# Substitutions in an antibody against a YlbF family regulator

The target is a YlbF family regulator from a Syntrophomonadaceae bacterium: MSTNPYDNAHELSRSILQSEIFNNYLQTKKELDRKPASRDKVLEFRNRQMVVNRAHVTGEEVPADFIRQLSLDFAKLNQEKDIAAFFNAEAEFINMFNDIQEIIRQSIDKVLSE

The starting antibody Fv, with each chain numbered sequentially: VH: QVQLQESGPGLVAPSQSLSITCTVSGFSLALNDVNWVRQPPGKGLEWLGMIYFFGITEYNSALKSRLSISKDNSKSQVFLKMNSLHTDDTARYYCARLPFGGLDYWGQGTTVTVSS VL: DIVLTQSPASLSASVGETVTITCRASGNINNELAWYQQKQGKSPQLLVYYANKLEDGVPSRFSGSGSGTQYSLKINSLQPDDFGSYYCQHQYSSPTFGGGTKLEIK

Folding the sequences together gives this model.
Amino acid sequence: MSTNPYDNAHELSRSILQSEIFNNYLQTKKELDRKPASRDKVLEFRNRQMVVNRAHVTGEEVPADFIRQLSLDFAKLNQEKDIAAFFNAEAEFINMFNDIQEIIRQSIDKVLSE
Amino acid sequence: QVQLQESGPGLVAPSQSLSITCTVSGFSLALNDVNWVRQPPGKGLEWLGMIYFFGITEYNSALKSRLSISKDNSKSQVFLKMNSLHTDDTARYYCARLPFGGLDYWGQGTTVTVSS
Amino acid sequence: DIVLTQSPASLSASVGETVTITCRASGNINNELAWYQQKQGKSPQLLVYYANKLEDGVPSRFSGSGSGTQYSLKINSLQPDDFGSYYCQHQYSSPTFGGGTKLEIK
Repeated sequence: MSTNPYDNAHELSRSILQSEIFNNYLQTKKELDRKPASRDKVLEFRNRQMVVNRAHVTGEEVPADFIRQLSLDFAKLNQEKDIAAFFNAEAEFINMFNDIQEIIRQSIDKVLSE
Repeated sequence: QVQLQESGPGLVAPSQSLSITCTVSGFSLALNDVNWVRQPPGKGLEWLGMIYFFGITEYNSALKSRLSISKDNSKSQVFLKMNSLHTDDTARYYCARLPFGGLDYWGQGTTVTVSS
Repeated sequence: DIVLTQSPASLSASVGETVTITCRASGNINNELAWYQQKQGKSPQLLVYYANKLEDGVPSRFSGSGSGTQYSLKINSLQPDDFGSYYCQHQYSSPTFGGGTKLEIK
């Protein structure tokens, strides 16, 4: 294995792309894409989520009713099996990715903090 | 095997701050809202606030100035902080999950007594 | 904020009876109402959500009904295990709980 961190980053990327977690995520996305009505619900939800995320970052206020409705709609979407499978697979992938980043961060922090 | 477990200080002096940790397992904080509820001895349930799965918080308006809720998705932990404690804040504190329409799983609760 | 008023505040009933607990909202809550049971010394347990949907594992002798500002929890054929406190809660705006109903057997 190379001591070059850039070469190892490419190997890590291949490992992530070959993982069961990532491939399950891809598979759930393919299944969702085969159902335009379900896919469109997810896209519409994501657009509203983007509005809320932007307002939060910029400090703009969003009506409380809009925020509550967004949460309720997410719960309703998760009642559909294909949508729930997609969101669960996505969350699992994001968690794995964050775990990998934390491994790197902890190794560096340990050295710097003594 | 959805579980929530509260961990808090037990006894706290008036005017100090309360910190409670809710540790969850069997579900993702990235996909689920979590609420905080308290119950004074012999009294009813009082909603304190919540953190939405996407990270936005909402608080009981009467307590908003003293409350802070945050979370760490990677550690599966939700945090409640309450400042400027009074003896009236003596209660059992619960965290609970909100997937659709109701709080379906509750922790066992942790009792906090505010006393000198 | 929407206020939930539960009635009665306390209720005594015999095993086998049917009881109804009511929850009145100060404004329309569009069926976004849940019912909880809390036994002495235990955490609350969800019984009904979205006004009339029974949570998995809850006996069918429990049922919820209502709309708008008026909601009810009905318990058919009371069992000894049913005594305790019952709370309604809405999710329509800032969530609030009703004041509770203590159900005592006998």

All structures and binding effects described here are computed predictions, not experimental findings.

## Round 1

Heavy Phe53 rests against target Phe74. Could heavy F53P strengthen binding?

Result: No, it likely reduces binding sharply, and no reliable bound arrangement emerges. Proline removes the aromatic ring and may also distort the CDR-H2 backbone. The starting design remains the parent sequence, which changes only when a variant improves on it.

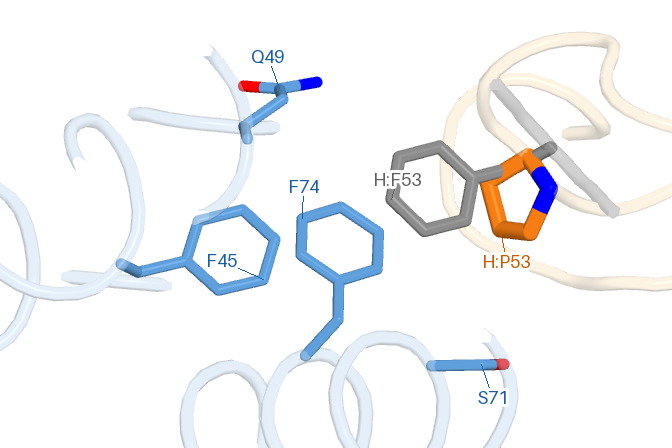
Heavy F53P near target Phe45 and Phe74, with the old side chain gray, the new one orange and target residues blue. Throughout, dashed lines are the polar contacts of just the one model drawn; the text follows the consensus of the predictions, so the two can differ.

## Round 2

Heavy Phe53 touches target Phe74, heavy Phe100 meets target Leu72, Ala75 and Lys76, and light Ser93 has a backbone hydrogen bond with target Arg68. How do heavy F53D, heavy F100E and light S93D affect the bound state?

Result: The modelled complex is greatly destabilised, and its geometry is uncertain. Acids probably substitute poorly for nonpolar packing, though the individual effects cannot be separated.

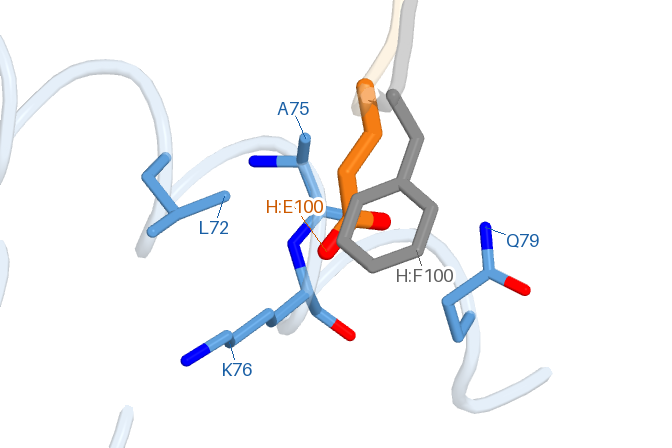
Heavy F100E, overlaid on the parent's pose, near target Leu72, Ala75 and Lys76.

## Round 3

Heavy Asp33 hydrogen-bonds to target Ser71, while heavy Phe53 and Ile56 contact target Phe74 and Ile67, respectively. Do heavy D33Q, F53W and I56R give a stronger binder, a weaker binder or no change?

Result: A much weaker predicted binder, with no dependable placement. Every replacement is larger, so crowding is plausible, as is a penalty for charge beside target Ile67.

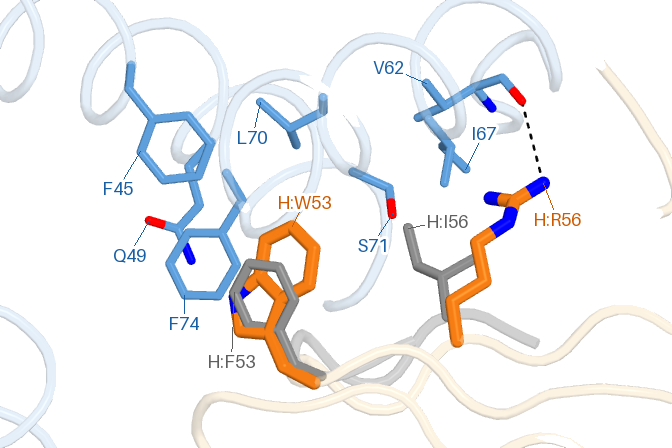
Heavy F53W and I56R near target Ile67 and Phe74.

## Round 4

Heavy Phe53 meets target Phe74, heavy Phe54 lies against target Ile67, Leu70 and Ser71, and light Ser93 hydrogen-bonds to target Arg68. Is binding enhanced by heavy F53Y, heavy F54Y and light S93R?

Result: No, predicted binding is greatly diminished, leaving the contacts unclear. The added hydroxyls may suit the nonpolar surface poorly, and the new arginine may repel target Arg68.

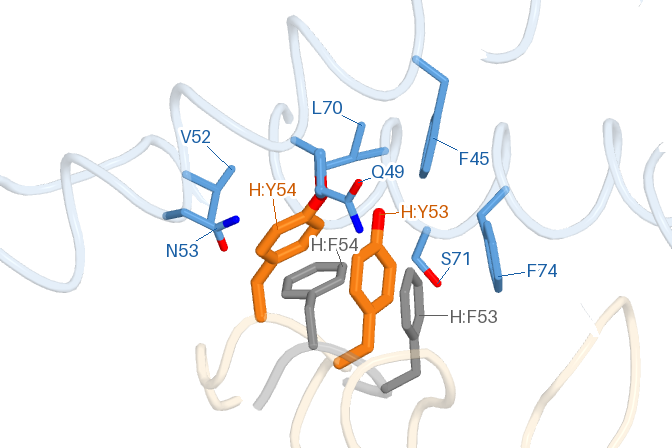
Heavy F54Y and F53Y near target Phe45, Leu70 and Phe74.

## Round 5

Could heavy F54Y alone, adding a hydroxyl to the ring that contacts target Ile67, Leu70 and Ser71, boost binding?

Result: No, binding likely falls steeply, and no convincing complex forms. The site may lack room or a hydrogen-bond partner for the hydroxyl. This substitution could be enough to explain round 4.

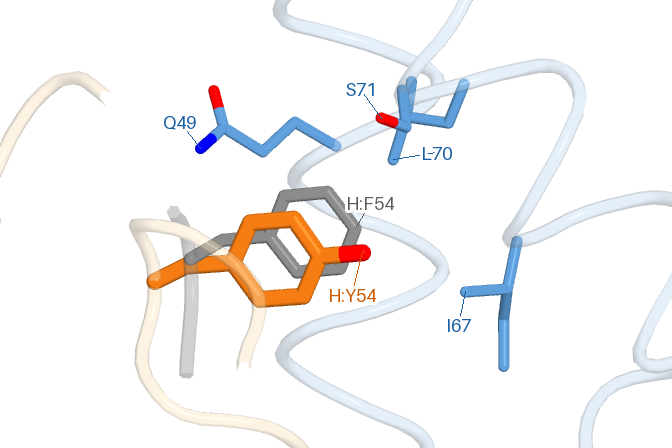
Heavy F54Y, overlaid on the parent's pose, near target Ile67, Leu70 and Ser71.

## Round 6

Heavy Leu31 nestles among target Phe74, Phe87, Asn88 and Ala91. Heavy Tyr52 contacts target Ile67 and Ser71, and light Glu32 grazes target Leu72. What do heavy L31T, heavy Y52L and light E32D do to the bound state?

Result: It is predicted to be severely destabilised, with no trustworthy structure. All three side chains shrink and may no longer reach their partners.

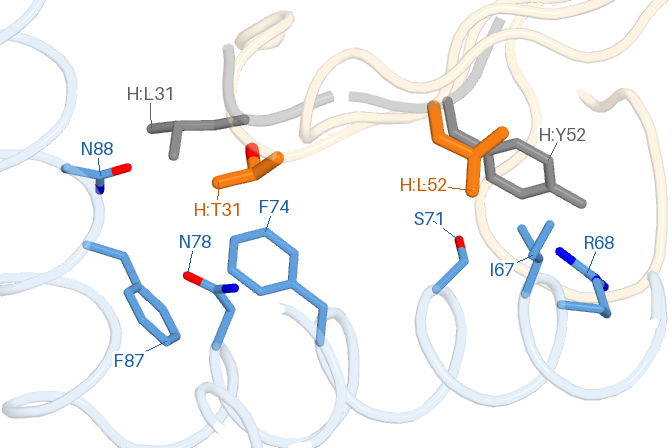
Heavy L31T and Y52L near target Ile67, Phe74 and Phe87.

## Round 7

Heavy Phe53 touches target Phe74. Target Arg68 forms a salt bridge with heavy Glu58 and a backbone hydrogen bond with light Ser93. Is the binder stronger, weaker or unchanged with heavy F53V, heavy E58L and light S93E?

Result: Essentially no predicted change. Heavy Val53 still meets target Phe74, heavy Leu58 has no lasting contact, and light Glu93 only brushes target Arg68. That arginine gains a salt bridge with light Glu32 and packing from light Tyr92. These may offset the losses, which include heavy-chain packing against target Ala91 and Leu72. The substitutions are not kept.

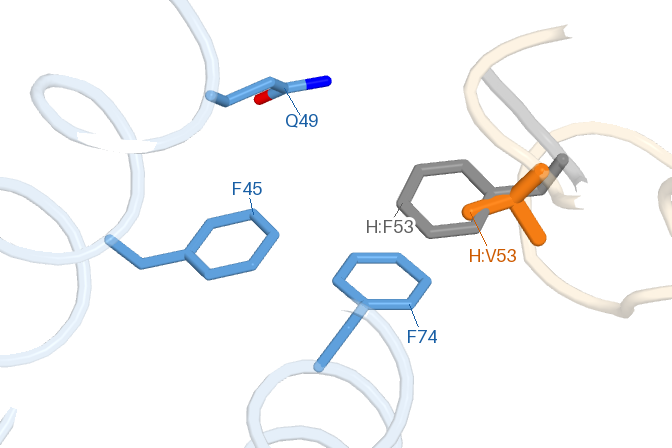
Heavy F53V near target Phe45, Gln49 and Phe74.

## Round 8

Heavy Leu31 sits among target Phe74, Phe87, Asn88 and Ala91. Is binding enhanced by heavy L31K?

Result: No, computed binding is diminished, and the antibody's placement is uncertain. Lysine probably pays a price for bringing its charge out of water into a largely nonpolar patch.

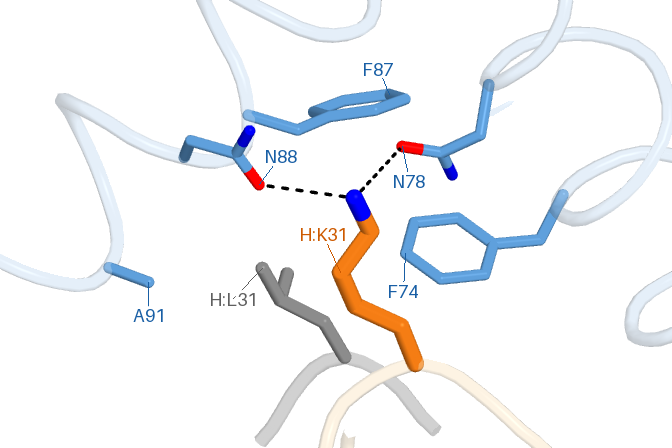
Heavy L31K near target Phe74, Phe87, Asn88 and Ala91.

## Round 9

Heavy Ala30 makes no consistent contact with the target. Could heavy A30L boost binding?

Result: Yes, it likely does. Heavy Leu30 reaches target Ala91 and Ile94, apparently extending the hydrophobic patch beside heavy Leu31 to a surface alanine is too short to cover. A30L joins the parent sequence.

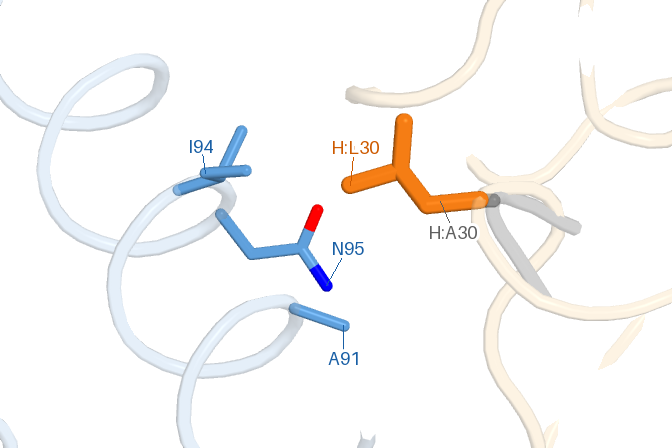
Heavy A30L near target Ala91, Ile94 and Asn95.

## Round 10

In the new parent sequence, heavy Gly101 and light Gln91 lack stable target contacts, and light Ser93 only grazes target Arg68. How do heavy G101V, light Q91Y and light S93G affect the bound state?

Result: It is destabilised in the prediction. Heavy Val101 brushes target Leu72, light Gly93 brushes target Arg68, and light Tyr91 finds no steady partner. These contacts do not explain the decline.

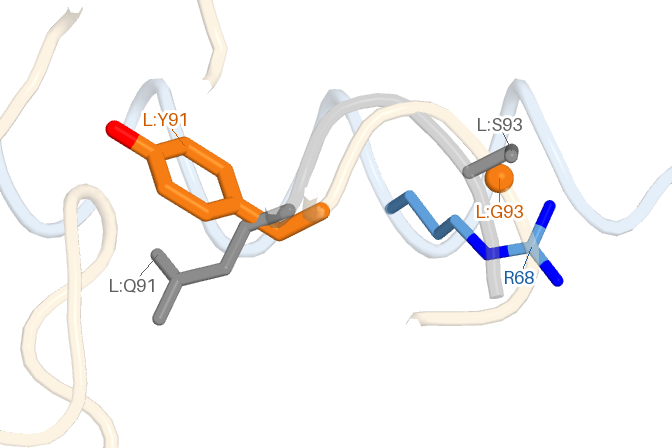
Light S93G and Q91Y near target Arg68.

## Round 11

Heavy Ile56 contacts target Val52 and Ile67, light Gln91 has no regular target partner, and light Ser93 skims target Arg68. Do heavy I56V, light Q91Y and light S93G make binding stronger, weaker or no different?

Result: Weaker, as modelled. Heavy Val56 keeps target Ile67 but loses Val52. Both new light residues graze target Arg68, which loses its hydrogen bond to light Ser94. Either loss could contribute.

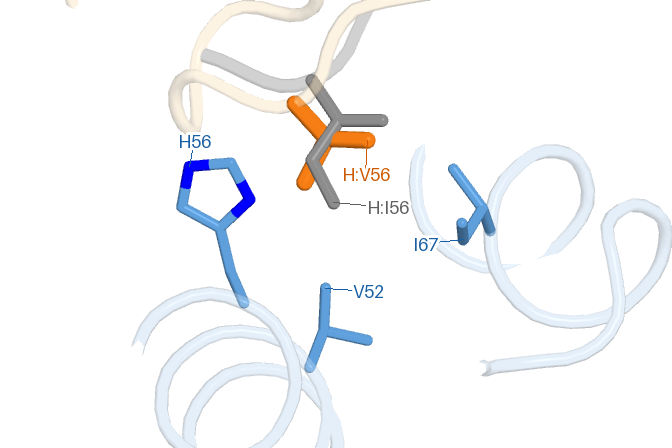
Heavy I56V near target Val52, His56 and Ile67.

## Round 12

Heavy Tyr52 covers target Ile67 and Ser71, heavy Phe100 meets target Ala75 and Lys76, and light Ser94 hydrogen-bonds to target Arg68. Do heavy Y52A, heavy F100V and light S94Y enhance binding?

Result: No, predicted binding is diminished. Heavy Ala52 and Val100 scarcely reach the target, and heavy Glu58 loses its salt bridge. New contacts, including light Tyr94 against target Ala64, apparently cannot compensate.

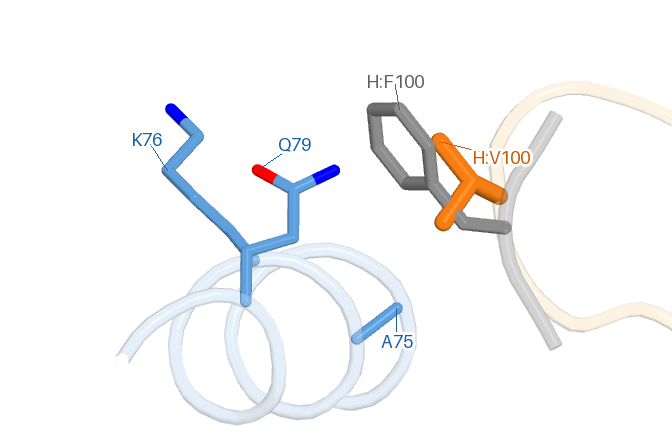
Heavy F100V near target Ala75, Lys76 and Gln79.

## Round 13

Heavy Phe53 now rests against target Phe45 and Phe74. Could heavy F53L improve binding?

Result: No, binding likely stays level. Heavy Leu53 retains target Phe74, while heavy Phe54 trades target Ile67 for Phe45 and Gln49, and light Ser94 loses its hydrogen bond. Together with round 7, this suggests nonpolar packing matters more here than aromaticity. The parent sequence keeps heavy Phe53.

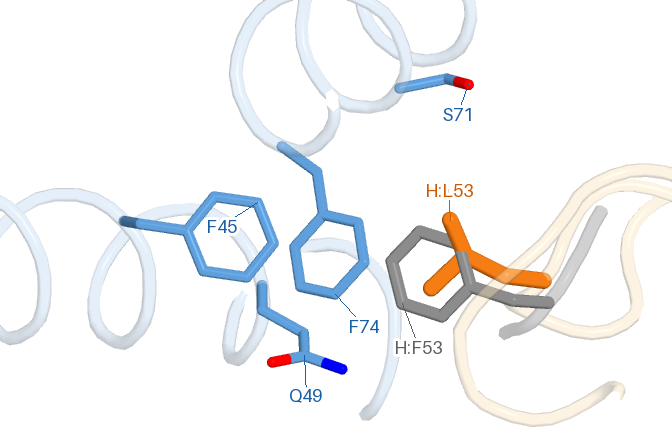
Heavy F53L near target Phe45 and Phe74.

## Round 14

Heavy Leu30 touches target Ala91 and Ile94, heavy Phe53 target Phe45 and Phe74, and heavy Ile56 target Val52 and Ile67. Where do heavy L30F, F53T and I56W together belong: stronger, weaker or unchanged?

Result: A weaker predicted binder. Heavy Trp56 adds target Ala55, His56 and Val62, but heavy Phe30 loses target Ala91, heavy Thr53 hardly reaches target Phe74, and light Ser94 loses its hydrogen bond. The losses seem to outweigh tryptophan's wider reach.

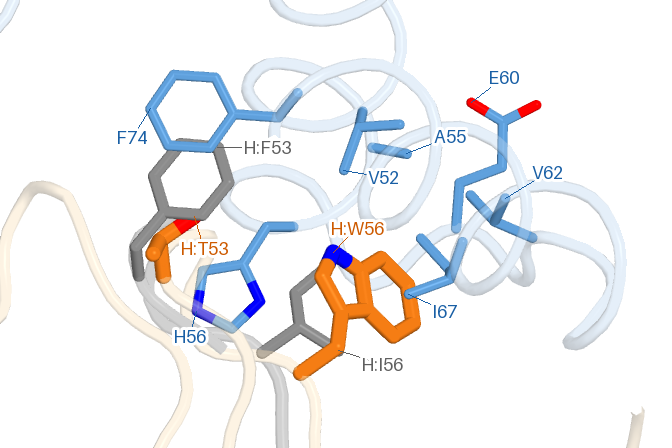
Heavy I56W and F53T near target Val52, His56, Ile67 and Phe74.

## Round 15

Heavy Asp33 hydrogen-bonds to target Ser71, heavy Gly101 has no persistent contact, and light Ser93 grazes target Arg68. What impact do heavy D33S, heavy G101V and light S93G have on the bound state?

Result: The computed complex is greatly stabilised, and all three substitutions enter the parent sequence. The new residues only brush target Ser71, Leu72 and Arg68, respectively. Target Arg68 leaves heavy Glu58 and light Ser94 for a salt bridge with light Glu32 and packing against light Tyr92.

Round 10 shares two of these substitutions, so the difference lies in adding D33S, omitting Q91Y, or both. Removing a charge from beside the hydrophobic contacts may help.

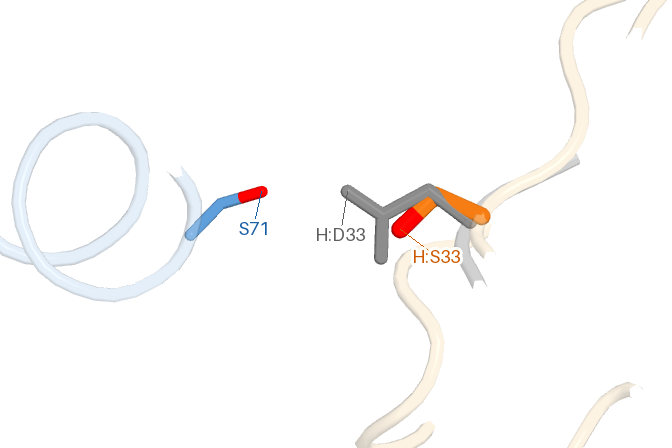
Heavy D33S near target Ser71.

## Round 16

Heavy Phe53 contacts target Phe45 and Phe74, heavy Phe54 target Ile67, Leu70 and Ser71, and light Tyr92 target Arg68. Is binding enhanced by heavy F53W, heavy F54P and light Y92W?

Result: No, it is expected to fall sharply, and no clear binding mode emerges. Proline is a suspect given the sensitivity of heavy position 54 in round 5, though either tryptophan could cause crowding.

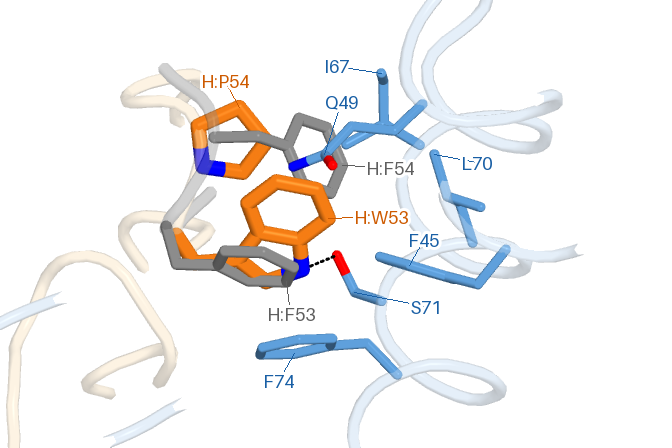
Heavy F53W and F54P near target Phe45, Ile67, Leu70 and Phe74.

## What this target wants from a binder

The best design, predicted to bind far better than the start, carries heavy A30L, D33S and G101V and light S93G: VH: QVQLQESGPGLVAPSQSLSITCTVSGFSLLLNSVNWVRQPPGKGLEWLGMIYFFGITEYNSALKSRLSISKDNSKSQVFLKMNSLHTDDTARYYCARLPFVGLDYWGQGTTVTVSS VL: DIVLTQSPASLSASVGETVTITCRASGNINNELAWYQQKQGKSPQLLVYYANKLEDGVPSRFSGSGSGTQYSLKINSLQPDDFGSYYCQHQYGSPTFGGGTKLEIK

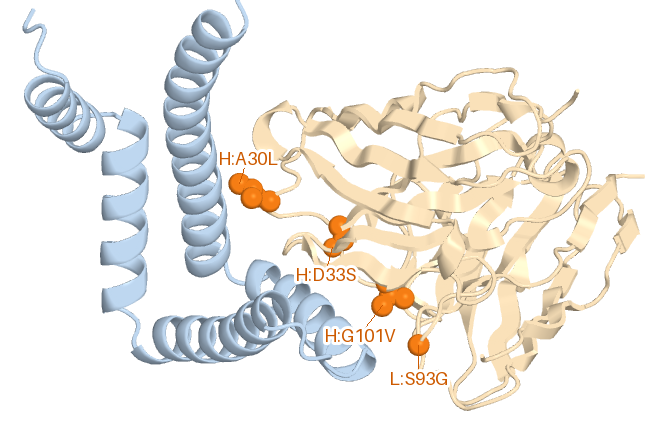
The final complex, with the target pale blue, the binder pale orange and side chains that differ from the start as orange spheres.

The predictions favor nonpolar heavy-chain side chains spread across the target's helices. Leucines at heavy 30 and 31 cover the patch formed by target Phe74, Phe87, Ala91 and Ile94. Heavy 54 prefers phenylalanine even to tyrosine, whereas heavy 53 accepts phenylalanine, leucine and, in one combination, valine. Heavy Tyr52, Ile56 and Phe100 complete the packing and appear worth keeping, although they change only alongside other substitutions.

Target Arg68 pairs with a glutamate in the favored designs, in the best one light Glu32, with light Tyr92 alongside. Heavy Ser33, heavy Val101 and light Gly93 are favored as a set.

The predictions argue against lysine at heavy 31, proline at heavy 53 and tyrosine at heavy 54. Less directly, they discourage adding charge to the nonpolar contacts or shrinking several packing residues at once.